The target was a sulfurtransferase TusA family protein from Bacillota.

Target sequence: MIKINCFGDICPVPILKINKELPKLRSGETLEVVCDHGCVVESIRDKYQHCDVTIEEVMNGVWEIHIIKN

Starting nanobody, numbered sequentially along the chain: QVQLVESGGGLVQAGDSLRLSCAASGRSASDASMAWFRQAPGKEREFVAAIDWDGWIRYYADSVRGRFTISKDNAKNTVNLRMNSLKSEDTAIYYCAAVVDASFYLLREEEVYAYWGQGTQVTVSS

Predicted starting complex, target first:
């Protein structure tokens, strides 16, 4: 599992961080992202269709995203 | 229009698990974001969990996070709530609710939901 802290980051920064780390994962491995801006949530369906993604709002305005590489 | 039918309620002991189901039917059922709310005797109805229309985005009340899991079966338009490690304070009538075309930012808000089930009783004895 690789973990990314995106607190305080606004787009495109969280997307750039995800795209940098995602190729480092093996198949079935998870990337965990924590962010406090909803921009990743708004765009995630379009950008990561080849992955299994779950998103949870873990507190008001704070999102936890799990991306599992196929 | 969306019609909702809850099932799975019952009487259990503290520490037990239960699974609630909510089957959605009607013209807009496949497009609906769905949620569970609960109302204990003498209390206001409170948010429990929600899931967006395609199942990607999930929400939990702090009191249930880590114990309850919401999931959606889009082929059946059914939302499930798996409730583990039940406590006496989980005793309530559990309501399924649904909305079409709501922003994912609003799915915790009771007022956004247009369609409601009749509720199913969950009782947790200590």
């Amino acid at each position: 599992m690789i973990k990314i802290n995106c607190f305080g980051d606004i787009c495109p920064v969280p997307i750039l961080k995800i795209n940098k780390e995602l190729p480092k994962l093996r198949s079935g491995e998870t990337l965990e992202v924590v962010c406090d801006h909803g921009c990743v949530v708004e765009s995630i369906r379009d950008k990561y269709q080849h992955c299994d993604v779950t998103i949870e709002e873990v507190m008001n305005g704070v999102w936890e995203i799990h991306i599992i590489k196929n | 229009q969306v019609q909702l039918v809850e099932s799975g309620g019952g009487l259990v002991q503290a520490g037990d698990s239960l699974r609630l189901s909510c089957a959605a039917s009607g013209r807009s059922a496949s497009d609906a974001s769905m949620a569970w709310f609960r109302q204990a005797p003498g209390k206001e109805r409170e948010f429990v969990a929600a899931i967006d229309w395609d199942g990607w985005i999930r929400y939990y009340a702090d009191s249930v996070r880590g114990r309850f899991t919401i999931s959606k079966d889009n082929a059946k338009n059914t939302v499930n709530l798996r409730m583990n490690s039940l406590k006496s304070e989980d005793t309530a009538i559990y309501y399924c609710a649904a909305v079409v075309d709501a922003s994912f930012y609003l799915l915790r808000e009771e007022e956004v939901y247009a369609y409601w089930g009749q509720g199913t009783q969950v009782t947790v004895s200590s």

All structures here were modeled and all outcomes computed, so every effect on binding is a prediction rather than a measurement.

The first mutant was W56I+Y105E, in the nanobody's CDR2 and CDR3. The starting design could not be placed reliably on the target, so the old residues had no assignable contacts. The pair was favored by the calculation and became the baseline. Ile56 lay against target Val53 and Ile55, making a main-chain hydrogen bond with the latter, while Glu105 touched target Trp63. Isoleucine may suit pairing with this target strand, though either mutation could have been responsible.

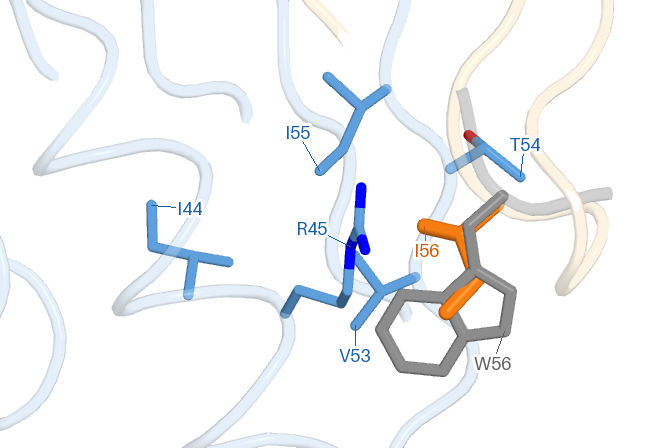
W56I near target Arg45, Val53 and Ile55, with the old side chain gray, the new one orange and target residues blue. Each close-up shows one of several predicted models, with close polar atoms joined by dashes; some don't hold up in repeat predictions, and the text doesn't count them.

D52Q+I56T altered that strand contact along with CDR2 Asp52, which formed a salt bridge to target Arg45. This mutant scored below the baseline, and its placement became uncertain. Glutamine lacks the charge for a salt bridge and threonine offers less nonpolar surface, both plausible costs.

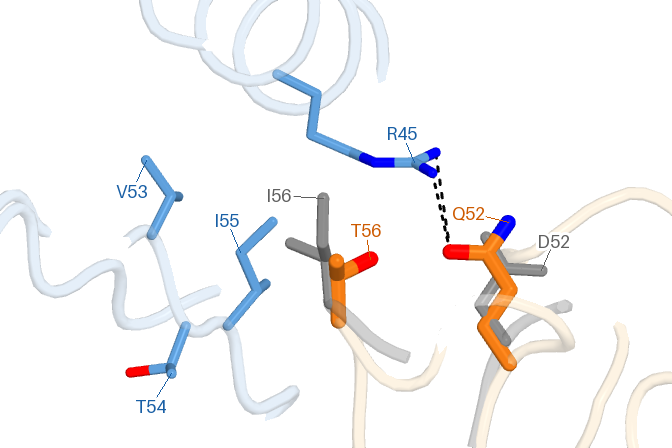
D52Q and I56T beside target Arg45, Val53, Thr54 and Ile55.

In D54W+F104A, CDR2 Asp54 had also been paired with target Arg45, and CDR3 Phe104 had covered target Gly38, Val41, Glu42 and Trp63. The combination was expected to reduce affinity sharply, and no dependable complex emerged. Alanine was probably too small to cover that patch, although the bulky Trp54 may also have interfered.

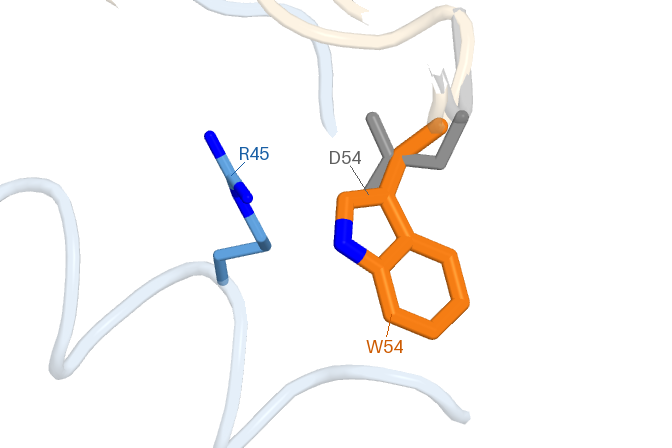
D54W overlaid on the earlier pose, next to target Arg45.

Next came I57V+R108Y. CDR2 Ile57 had nestled against target Val41, Arg45 and Ile55, while CDR3 Arg108 held target Glu57 through packing, a salt bridge and a hydrogen bond to its backbone. The calculation strongly disfavored the pair and gave no clear binding mode. Valine may have underfilled the space between the target's helix and strand, and tyrosine could not supply the charge that complemented Glu57.

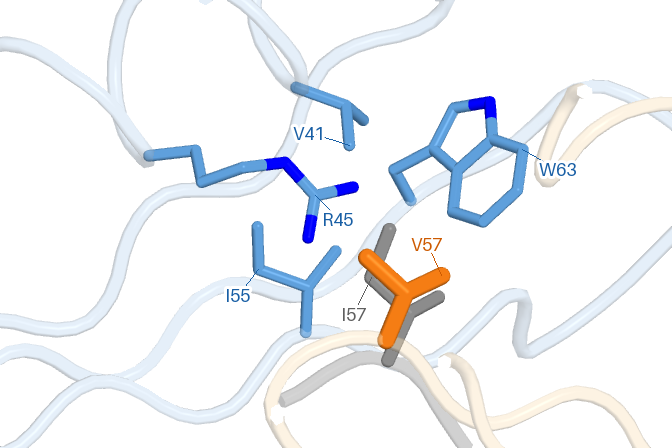
I57V among target Val41, Arg45, Ile55 and Trp63.

D54R+F104W+E105R+R108K replaced the nanobody's Asp54 and Arg108, which bridged to target Arg45 and Glu57, together with Phe104 on the Gly38/Val41 patch and Glu105 on target Trp63. It scored about level with the baseline and was not kept. Arg54 hydrogen-bonded to the backbone of target Arg45, despite their like charges, and touched target Gln49. Trp104 covered much the same patch and hydrogen-bonded to target Glu42, Arg105 only grazed target Gly38 and Cys39, and Lys108 retained the salt bridge. Gains and losses may have canceled, but the Asp54 bridge appeared dispensable.

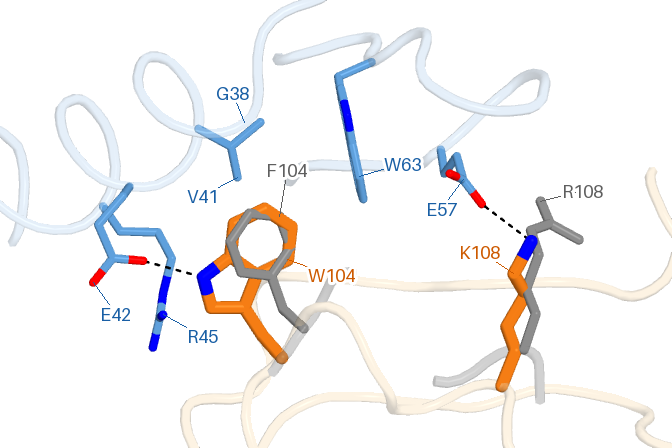
F104W and R108K with target Gly38, Val41, Glu42, Arg45, Glu57 and Trp63.

R58Y+R108K combined the same change at the partner of target Glu57 with one at CDR2 Arg58, whose main chain hydrogen-bonded to target Ile55 and Glu57. Expected to enhance affinity, it became the baseline. Tyr58 preserved those bonds and added packing against target Glu56, while Lys108 kept the salt bridge and hydrogen-bonded to target Asn60. These additions seemingly outweighed the loss of nanobody Ile56's packing on target Ile55 and of framework Arg65's hydrogen bond to the target Val58 backbone.

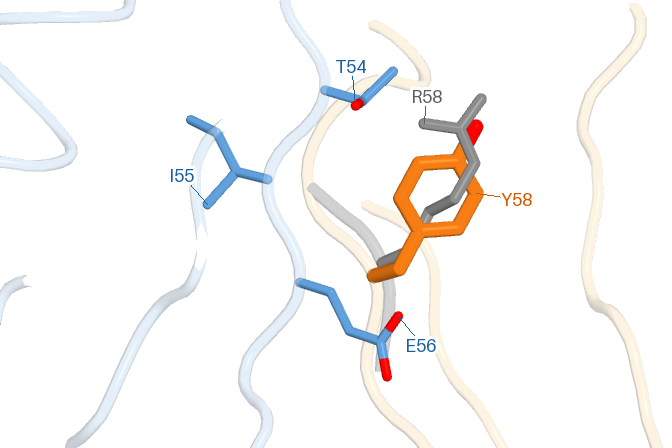
R58Y alongside target Thr54, Ile55 and Glu56.

D54K+S103H+F104V+A114D changed Asp54, still bridged to target Arg45, and Phe104, then resting on target Gly38, Val41 and Trp63. CDR3 Ser103 and Ala114 had no consistent contacts. The mutant was superior by the score, and all four mutations were carried forward. Lys54 lay along target Arg45, His103 hydrogen-bonded to target Glu42, and Val104 sat on target Gly38, Val41 and Glu42, bonding to Glu42 through its backbone. Asp114 made no lasting contact. Nanobody Ile57 regained target Val41, though Glu105 came close to the like-charged Glu42. A compact nonpolar residue at 104 may have let the loop settle against the helix, but its contribution was not isolated.

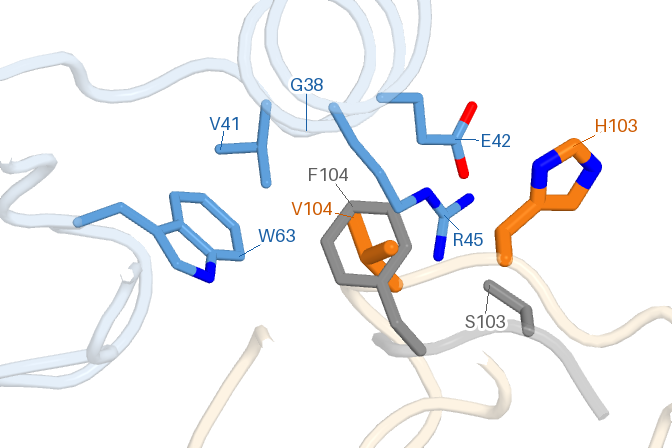
F104V and S103H facing target Gly38, Val41, Glu42, Arg45 and Trp63.

I56T+V104T put threonine in place of Ile56, which touched target Arg45 and Val53 and paired with Ile55, and of Val104 on the target helix. The result scored far below the baseline. Thr56 maintained its contacts and added packing on target Ile55, and nanobody Lys54 gained a salt bridge to target Asp46. Thr104 gained a hydrogen bond to target Glu42 but left Gly38 and Val41. Since valine and threonine are similar in size, this suggested that nonpolar coverage mattered more than extra polar bonds, although Thr56 may have shared the blame.

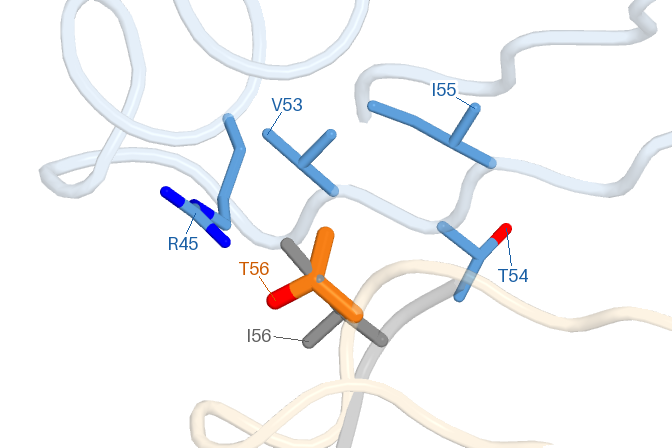
I56T with target Arg45, Val53, Thr54 and Ile55.

I57L+Y59N+V104I+K108S exchanged the nanobody's Ile57 and Val104, both touching target Val41, as well as CDR2 Tyr59 and Lys108, both packed against target Glu57. It proved markedly inferior by the score, with no trustworthy placement. The aliphatic swaps looked mild, though shape can matter in a snug site. Removing both the ring and the positive charge beside Glu57 seemed the likelier cause.

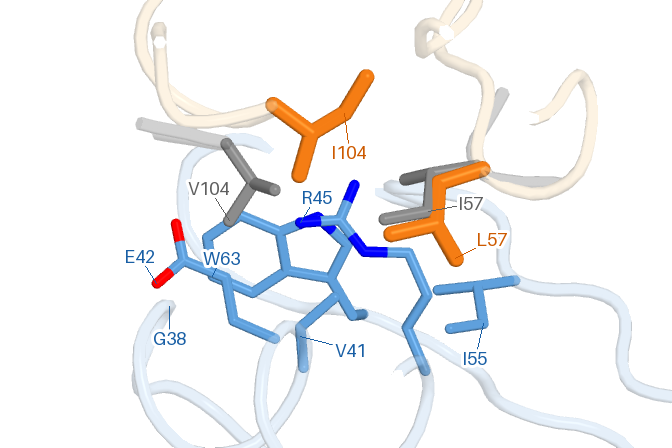
V104I and I57L overlaid on the earlier pose, near target Gly38, Val41, Glu42, Arg45, Ile55 and Trp63.

In K54R+Y58R+H103Y+V104W, the outgoing residues had contacted target Arg45 (Lys54), the strand around Glu56 (Tyr58), Glu42 (His103) and the Gly38/Val41 patch (Val104). A large reduction in affinity was predicted. Arg54 brought its charge near target Arg45, Arg58 kept only the main-chain bonds, and Tyr103 made no stable contact. Trp104 covered the patch, reached target Trp63 and hydrogen-bonded to Glu42, but nanobody Ile57 slipped off target Val41 and Ile56 traded Arg45 for Ile55. Arg54 and Trp104 had been tolerated in an earlier combination, so the accumulated contact losses were a likelier explanation than either residue alone.

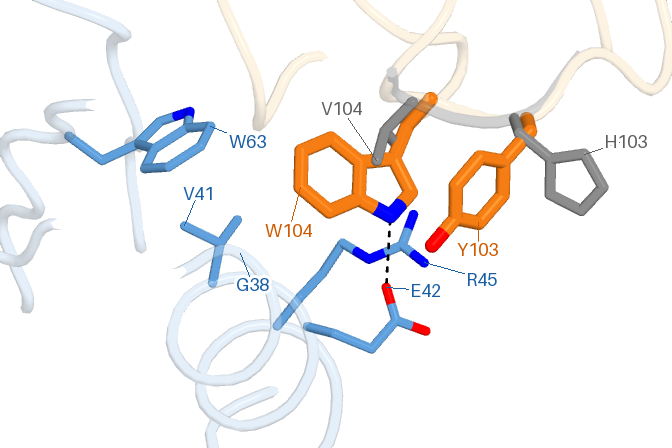
V104W and H103Y, with the old binder overlaid on the new pose, near target Gly38, Val41, Glu42, Arg45 and Trp63.

I56P+I57P substituted the adjacent CDR2 isoleucines, which together covered target Val41, Arg45, Val53 and Ile55, with Ile56 also bonding to the target main chain. This was heavily disfavored by the calculation, and the complex was no longer well defined. Proline has no backbone NH and restricts the chain's conformation, so two in a row probably disrupted the strand pairing.

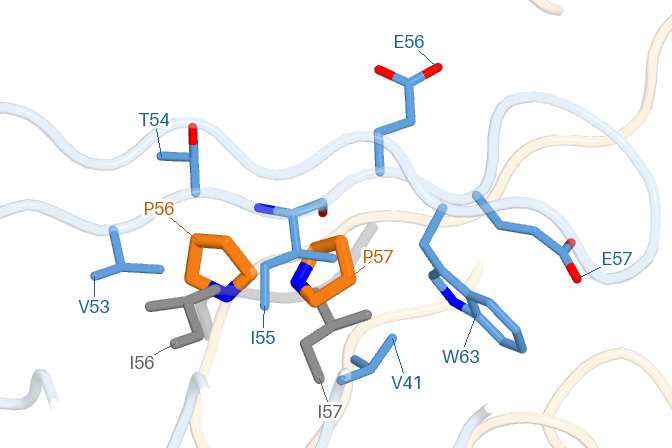
I56P and I57P overlaid on the earlier pose, along target Val41, Val53 through Glu57, and Trp63.

D52H+Y58L acted on Asp52, the salt-bridge partner of target Arg45, and Tyr58, which paired with the target strand and leaned on Glu56. It fell far below the baseline in score and could not be positioned with confidence. Histidine, like glutamine before it, offered Arg45 no negative charge, and leucine may have been a poor substitute for the flat ring.

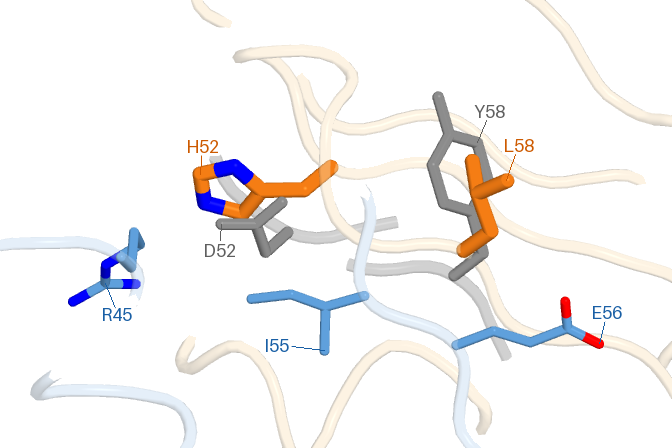
Y58L and D52H near target Arg45, Ile55 and Glu56.

With I57A+Y58E+Y59H+K108D, the mutations fell on Ile57, which touched target Val41, Arg45 and Ile55, and on Tyr58, Tyr59 and Lys108, which lined target Glu56 and Glu57. The calculation disfavored it by a wide margin, leaving no credible pose. The new acids would probably be repelled by those glutamates, while alanine would leave the hydrophobic site mostly empty.

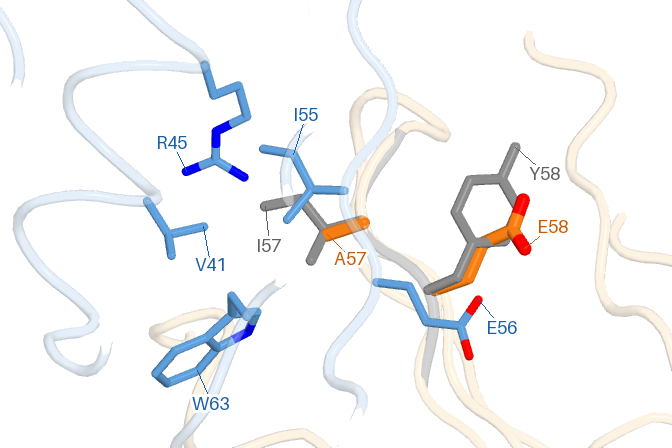
I57A and Y58E overlaid on the earlier pose, beside target Val41, Arg45, Ile55, Glu56 and Trp63.

Y58N+K108Q placed neutral amides where Tyr58 had rested on target Glu56 and Lys108 had engaged target Glu57 and Asn60. Affinity was expected to drop steeply, and the binding mode was unresolved. Hydrogen-bonding capacity was apparently not enough to replace the ring and the charge together.

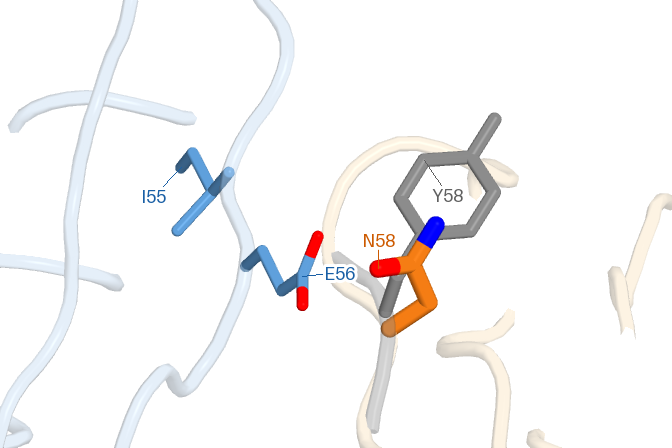
Y58N overlaid on the earlier pose, by target Ile55 and Glu56.

Y58R+V104W+E105R+K108R changed Tyr58 on the target strand, Val104 on the helix, Glu105 near target Glu42, and Lys108 at target Glu57. It was greatly inferior by the score, without a reliable placement. Each new residue had appeared in a well-placed complex before, so the earlier contacts did not explain this. The combined bulk may have fitted poorly in this background.

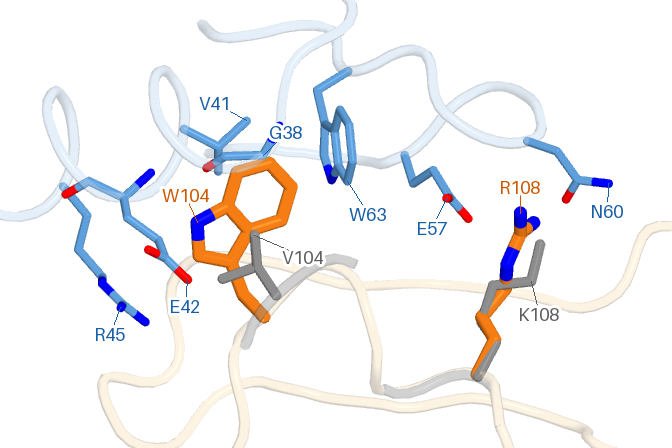
V104W and K108R overlaid on the earlier pose, with target Gly38, Val41, Glu42, Arg45, Glu57, Asn60 and Trp63.

S33D+W53F involved CDR1 Ser33, which had no persistent target contact, and CDR2 Trp53, which only brushed target Arg45. This mutant scored above the baseline and replaced it. Phe53 now packed against Arg45, whereas Asp33 still made no regular contact. The smaller ring may have fitted the arginine better, though an indirect effect of Asp33 could not be excluded.

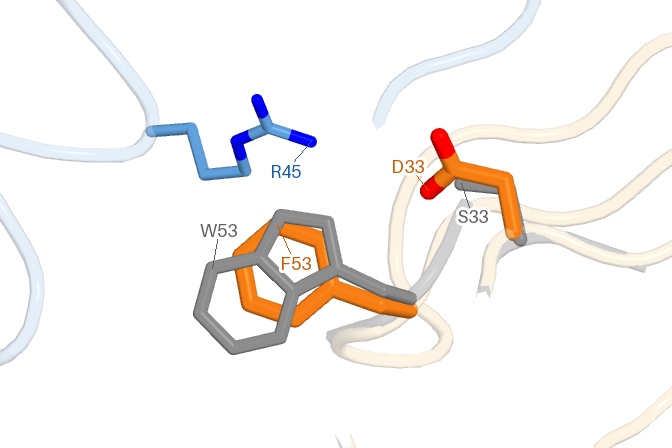
W53F and S33D with target Arg45.

That design was the best overall, scoring far above the start with a confidently predicted interface. It carried S33D+W53F+D54K+W56I+R58Y+S103H+F104V+Y105E+R108K+A114D.

Final sequence: QVQLVESGGGLVQAGDSLRLSCAASGRSASDADMAWFRQAPGKEREFVAAIDFKGIIYYYADSVRGRFTISKDNAKNTVNLRMNSLKSEDTAIYYCAAVVDAHVELLKEEEVYDYWGQGTQVTVSS

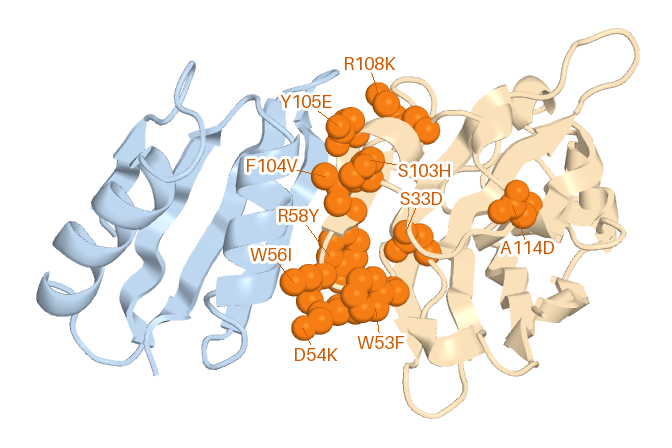
The final complex, with the target pale blue, the nanobody pale orange and side chains that differ from the start as orange spheres.

For this target, the predictions favored a CDR2 that paired backbone to backbone with the strand at Ile55 and Glu57, with isoleucines at nanobody positions 56 and 57 supplying nonpolar packing. Target Arg45 was best served by an acid at 52, with Phe53 and Lys54 lying against it. The acidic stretch at target Glu56 and Glu57 favored tyrosines at 58 and 59 and a positive residue at 108, lysine in the best design, supported by framework Tyr60 and Arg65. On the helix, target Gly38 and Val41 called for a hydrophobic residue at 104, with valine in the top-scoring combination.

The calculations disfavored mutants that put prolines in the pairing strand, removed the charge at 52 or 108, replaced Ile57 or Tyr58, or placed alanine or threonine at 104. Because mutations always came in groups, these preferences were inferred from combinations and remained uncertain for any single position.